Mutating a minibinder against a Lysinibacillus endonuclease

The target was an endonuclease from Lysinibacillus, or possibly one domain of it. Its site was largely helical, with hydrophobic side chains lying among charged and polar ones. The binder, 88 residues long, addressed it with two helices. Nothing here was measured: every structure and every effect on binding is a prediction.

Target sequence: MNKIKQLVAQLDLVNQLLLTRVSLENNAHSLQFFMQLKSVSQKVSLAEKNWQVKNACSPISSEN

Starting binder: NKLAKATEALVTKKAVEILLKLEIRVIKQIIETLSELEEEEDDDDDRRFIRSIKSEFKSFEKGLENELKETKAAIAALEAEVAELEAA

A model of the two together, with the target as the first chain:
Amino acid sequence: MNKIKQLVAQLDLVNQLLLTRVSLENNAHSLQFFMQLKSVSQKVSLAEKNWQVKNACSPISSEN
Amino acid sequence: NKLAKATEALVTKKAVEILLKLEIRVIKQIIETLSELEEEEDDDDDRRFIRSIKSEFKSFEKGLENELKETKAAIAALEAEVAELEAA
């Protein structure tokens, strides 16, 4: 549980560092790394949500 | 002014170098965190997923290390240029 939160924070940190570097000096390698990081971050986010579903029975307020 | 332009480029490249070093450090931390998660996971599908993600971050690290090497070379060239312009 804490390791997944740590992973999400680490992903956010590297994303912020990449965005800062692109703002200083835009190049194709930096943009490609940013896009790849975004793709992997989405995969991690989906896995995190799946973990939350596995740990919960049913959402009480699940209207939609 | 050539000196001002070269100095600005040098400052920018040094900032880029610092960011690359920090990015590599965080990527290495991500790989370590993923290795710990993999060790804790008993489900074969989840372990395979974690290994796949680790592989992507190892590729990220290699790319960033190559960029850092190129950035260090650019800094050395800019330092020489600035020194030459200051001596003129």

Mutations below are always in the binder, and each variant was compared with its parent, the best design up to that point.

With p.Leu37Met, predicted binding came out about equal to the parent's. Leu37, in the binder's first helix, lay against target Lys3. The longer, more flexible methionine kept that contact and also reached target Trp51, but this brought no evident benefit.

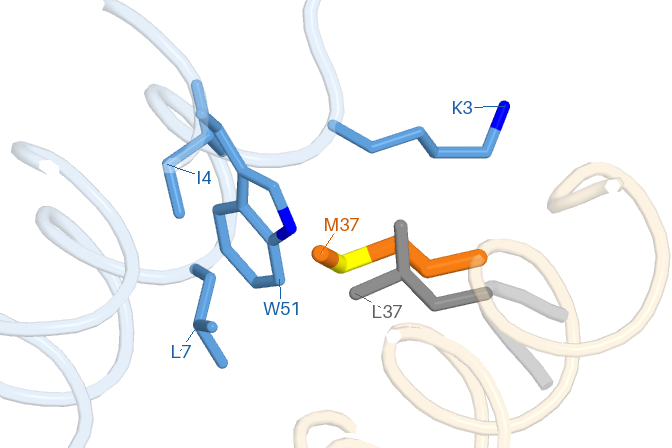
The p.Leu37Met mutation near target Lys3 and Trp51, with the old side chain gray, the new one orange and target residues blue. Throughout, dashed lines are the polar contacts of just the one model drawn; the text follows the consensus of the predictions, so the two can differ.

Carrying p.Glu56Tyr/p.Glu67His, the binder was unchanged in modelled binding. Both positions lay in the second helix. Tyr56 still touched target Val40 but gave up the glutamate's salt bridge to Lys43, while His67 left target His29 to hydrogen-bond with Arg21 and Glu25. Other contacts came and went across the interface, so gains and losses may have cancelled.

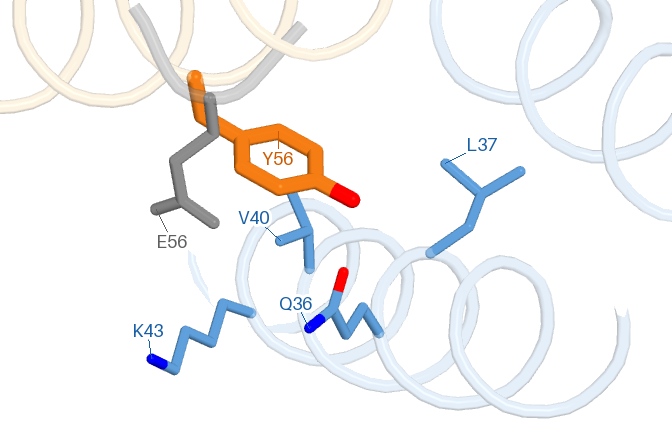
The p.Glu56Tyr mutation beside target Val40 and Lys43.

The pair p.Leu19Trp/p.Glu23Asp was predicted to hurt binding severely. In the parent's first helix, Leu19 rested on target Thr20 and Arg21, while Glu23 lay along Leu17 and Leu18 and formed a salt bridge with Arg21. The variant could not be placed reliably on the target, leaving no new contacts to interpret. Tryptophan may have been too bulky, aspartate too short, or both.

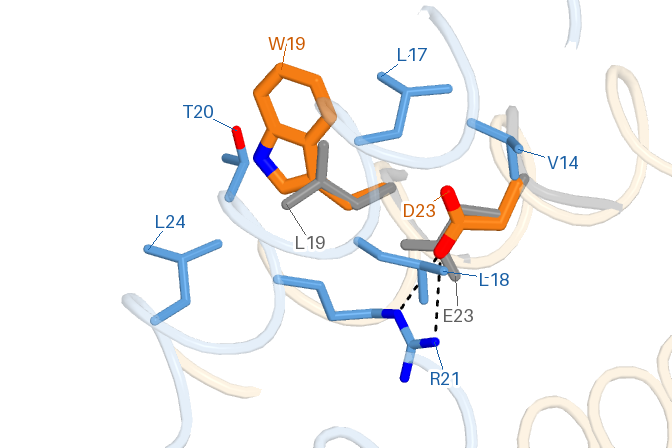
The p.Leu19Trp/p.Glu23Asp mutations near target Leu17, Leu18, Thr20 and Arg21.

With p.Phe49His/p.Glu56Tyr, computed binding stayed near the parent's. Phe49, in the second helix, had covered target Lys43 and Ala47, which the smaller, more polar histidine only grazed. Tyr56 again kept target Val40 without the salt bridge. The contacts did not explain why these losses cost so little.

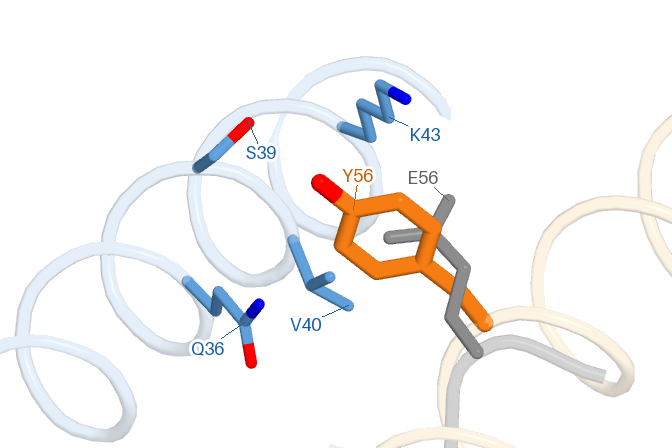
The p.Glu56Tyr mutation with target Gln36, Ser39, Val40 and Lys43.

Carrying p.Glu67Asp, the binder was essentially unchanged in predicted affinity. The glutamate had leaned on target His29; the shorter aspartate hydrogen-bonded to it and touched Phe33. Either acid seemed to serve equally well.

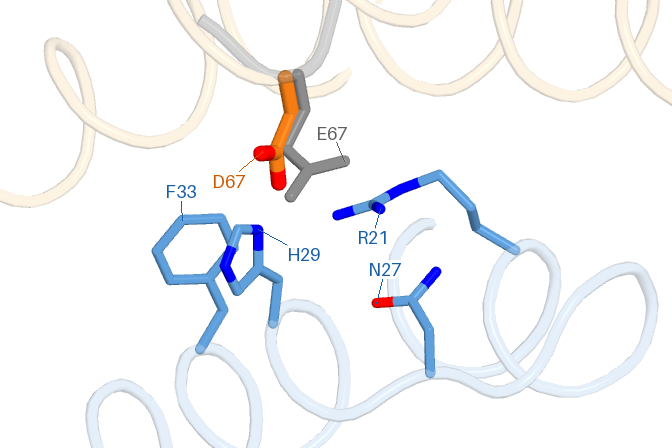
The p.Glu67Asp mutation near target His29 and Phe33.

The p.Phe60Met mutation appeared to help binding in the model. Phe60, in the second helix, had contacted only target Gln36, whereas methionine also reached Phe33 and Leu37. A flexible chain probably fitted this hydrophobic patch better than a rigid ring did. Binder Glu67 also gained a salt bridge to target Arg21. This variant became the parent.

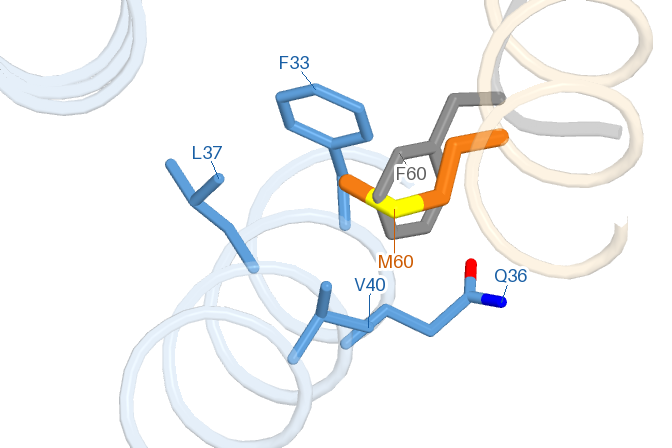
The p.Phe60Met mutation among target Phe33, Gln36 and Leu37.

With p.Phe57Met/p.Glu67Tyr, predicted binding came out stronger than the parent's. Met57 retained the phenylalanine's contacts with target Leu11 and Val40. Tyr67 gave up the salt bridge to target Arg21 but stayed against His29 and hydrogen-bonded to the loop residues Glu25 and Asn27. A ring tipped with a hydroxyl can pack and hydrogen-bond at once, which plausibly suited this polar loop, although the gain belonged to the pair. Both mutations were carried forward.

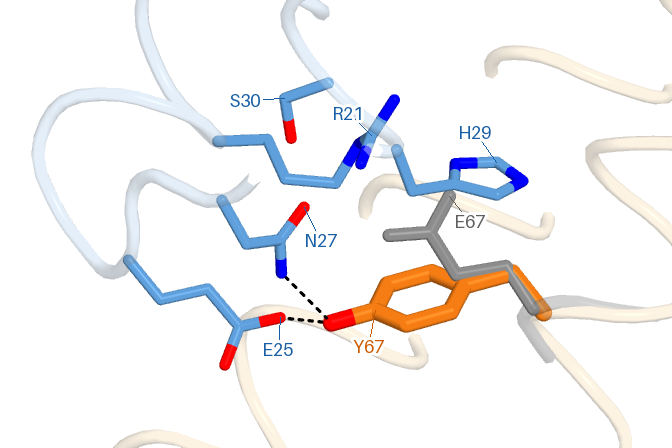
The p.Glu67Tyr mutation near target Glu25, Asn27 and His29.

Carrying p.Glu65Gln, the binder showed no real change in computed binding. Neither side chain at this second-helix position made a lasting contact with the target, so removing the charge presumably mattered little.

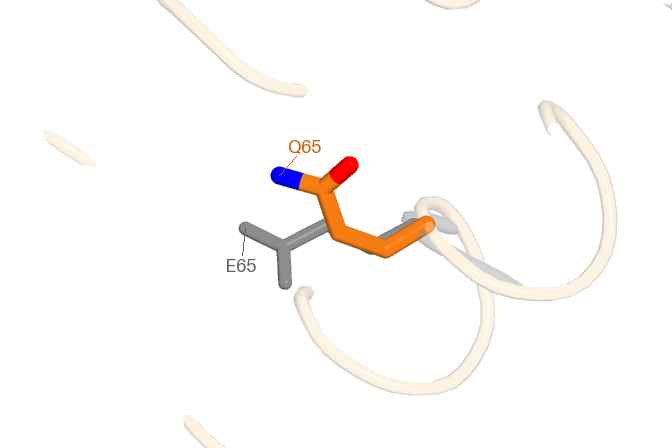
The p.Glu65Gln mutation, with no target residue close enough to be drawn.

The p.Leu20Thr mutation was predicted to hurt binding badly. Leu20, in the first helix, had lain against target Arg21, and threonine hydrogen-bonded to it instead. Binder Val16 and Glu23 also stopped packing against that arginine, and Met57 lost target Leu11. New contacts from binder Ser59 and Tyr67 did not compensate. Arginine has a long aliphatic stem, and covering it was apparently worth more than adding a hydrogen bond.

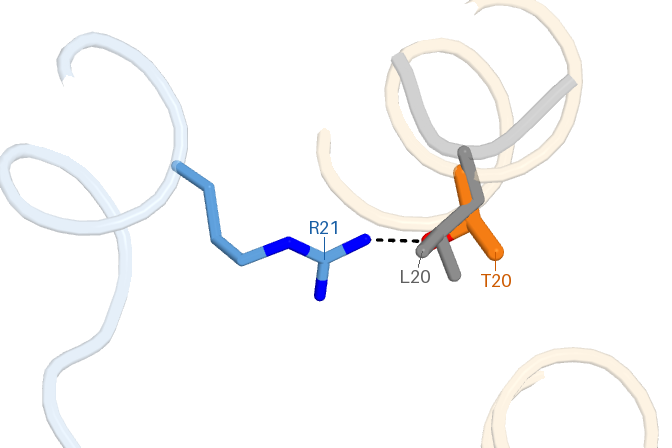
The p.Leu20Thr mutation beside target Arg21.

With p.Gln29His/p.Met60Thr, modelled binding came out far weaker than the parent's. Position 29, in the first helix, only brushed target Gln10 with either side chain. Thr60 hydrogen-bonded to target Gln36 and kept Leu37 but no longer reached Phe33, and binder Met57 again lost target Leu11. The short, polar threonine was the likelier cause, though it was not tested alone.

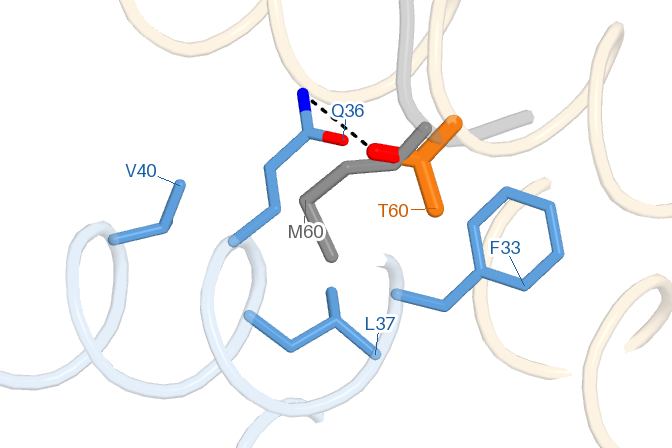
The p.Met60Thr mutation among target Phe33, Gln36 and Leu37.

Carrying p.Gln29Thr/p.Glu40Pro, the binder was about level with the parent in predicted binding. Thr29 remained at the fringe of target Gln10. Pro40, at the end of the first helix, lost the glutamate's salt bridge to target Lys3 and found no regular partner. That peripheral ion pair seemed dispensable, and proline is often less disruptive at a helix end than in the middle.

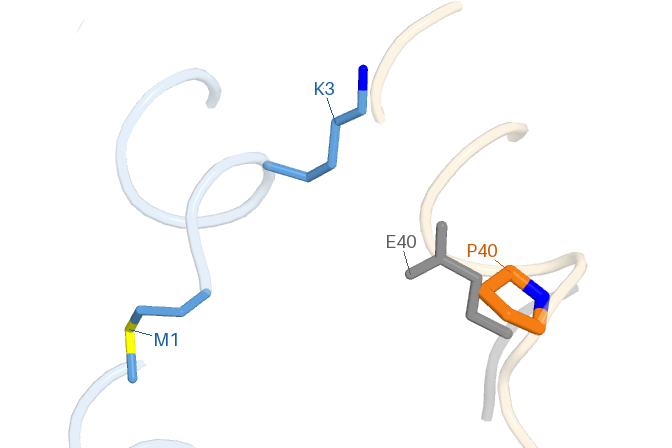
The p.Glu40Pro mutation near target Met1 and Lys3.

The pair p.Thr12Val/p.Leu37Met was predicted to help binding. Val12, in the first helix, touched target Leu24 as threonine had, but with a methyl in place of the hydroxyl, a more natural partner for leucine. In this parent, binder Leu37 already reached target Lys3 and Trp51, and methionine added Ile4 and Leu7. Since p.Leu37Met alone had been neutral in the starting design, the gain could have come from the valine, the changed background or the combination. Both mutations passed into the new parent.

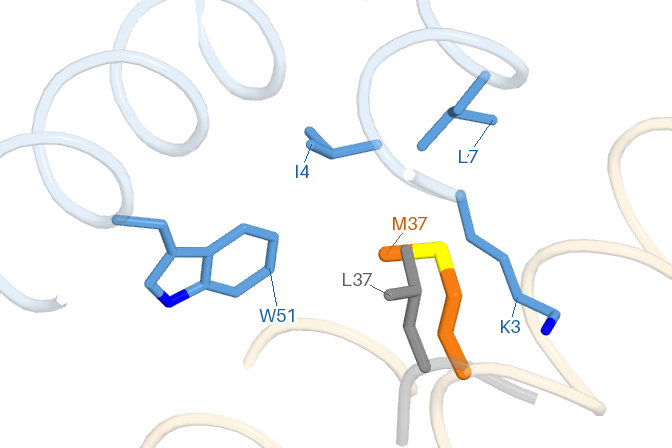
The p.Leu37Met mutation among target Lys3, Ile4, Leu7 and Trp51.

With p.Lys13Arg/p.Thr33His, computed binding came out weaker than the parent's. Arg13 preserved the lysine's salt bridge to target Glu25. Thr33 had hydrogen-bonded to target Gln6 and Gln10; histidine kept the Gln10 bond, made another to the Lys3 backbone and pressed against Lys3, Gln6 and Leu7. However, binder Val12, Glu36 and Met37 lost their respective contacts with target Leu24, Lys3 and Ile4. The larger side chains may have shifted the first helix, despite the richer local contacts.

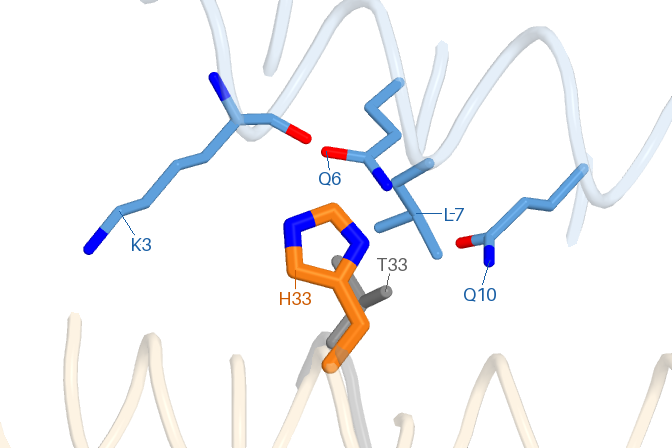
The p.Thr33His mutation near target Lys3, Gln6, Leu7 and Gln10.

Carrying p.Tyr67Thr, the binder was impaired in predicted binding. Threonine lost the hydrogen bonds to target Glu25 and Asn27 and scarcely met His29. This single mutation supported a real contribution from the tyrosine, and suggested that a hydroxyl was of little use without the ring's reach.

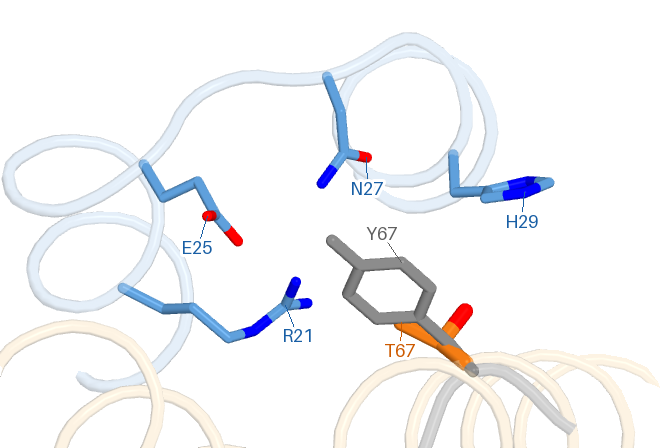
The p.Tyr67Thr mutation near target Glu25, Asn27 and His29.

The pair p.Val16Asn/p.Gln29Tyr seemed to hurt binding in the model. Val16, in the first helix, had nestled among target Arg21, Leu24 and Glu25. Asparagine kept Arg21 and hydrogen-bonded to Glu25 but lost Leu24, while binder Tyr67 lost its own bond to Glu25 and Glu23 no longer packed against Arg21. Tyr29 hardly touched target Gln10, so the polar residue at 16 was the more probable cause.

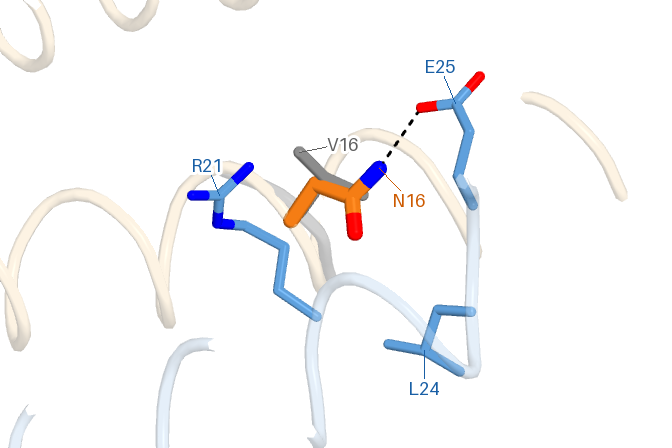
The p.Val16Asn mutation among target Arg21, Leu24 and Glu25.

With p.Glu56Arg/p.Met60Leu, predicted binding came out much weaker than the parent's. Arg56 still touched target Val40 but put a positive charge beside Lys43, where glutamate had formed a salt bridge. Leu60 kept the methionine's partners, target Phe33, Gln36 and Leu37, although binder Ile27 lost Phe33. Because the earlier variants with uncharged Tyr56 had been tolerated, repulsion was a better explanation than the missing salt bridge alone. A poorer fit of the branched leucine could not be excluded.

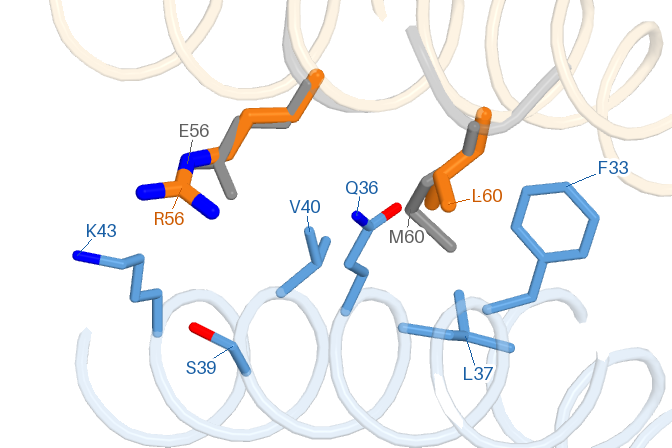
The p.Glu56Arg/p.Met60Leu mutations near target Phe33, Gln36, Leu37, Val40 and Lys43.

The best design overall carried p.Thr12Val/p.Leu37Met/p.Phe57Met/p.Phe60Met/p.Glu67Tyr. Its predicted binding was far better than that of the starting design, and its interface was modelled with confidence.

Final binder: NKLAKATEALVVKKAVEILLKLEIRVIKQIIETLSEMEEEEDDDDDRRFIRSIKSEMKSMEKGLENYLKETKAAIAALEAEVAELEAA

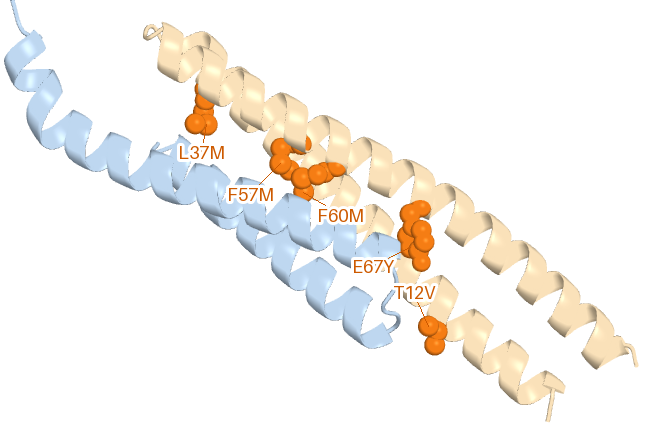
The final complex, with the target pale blue, the binder pale orange and the side chains that differ from the start as orange spheres.

For this target, the predictions favored continuous hydrophobic cover from both binder helices. In the first, Val12 and Val16 met target Leu24, while Leu19 and Leu20 flanked target Arg21, which also paired with binder Glu23. Binder Leu22, Val26, Ile27, Ile30 and Leu34, none of them varied, covered the stripe from target Leu7 to Leu17, and Met37 extended the cover to Ile4 and Trp51. In the second helix, the models favored flexible methionine at 60 against target Phe33 and Leu37, accepted it at 57 against Leu11 and Val40, and favored tyrosine at 67, long enough to hydrogen-bond to the target loop. Binder positions 29, 40 and 65 appeared more forgiving.

The predictions argued against trading hydrophobic packing for a small polar side chain, most clearly at binder position 20 and probably at 16 and 60, even when a hydrogen bond resulted. They also disfavored shortening Tyr67 to threonine and, on the evidence of paired mutations only, enlarging 19 while shortening 23, enlarging 13 and 33, or placing a positive charge at 56 beside target Lys43.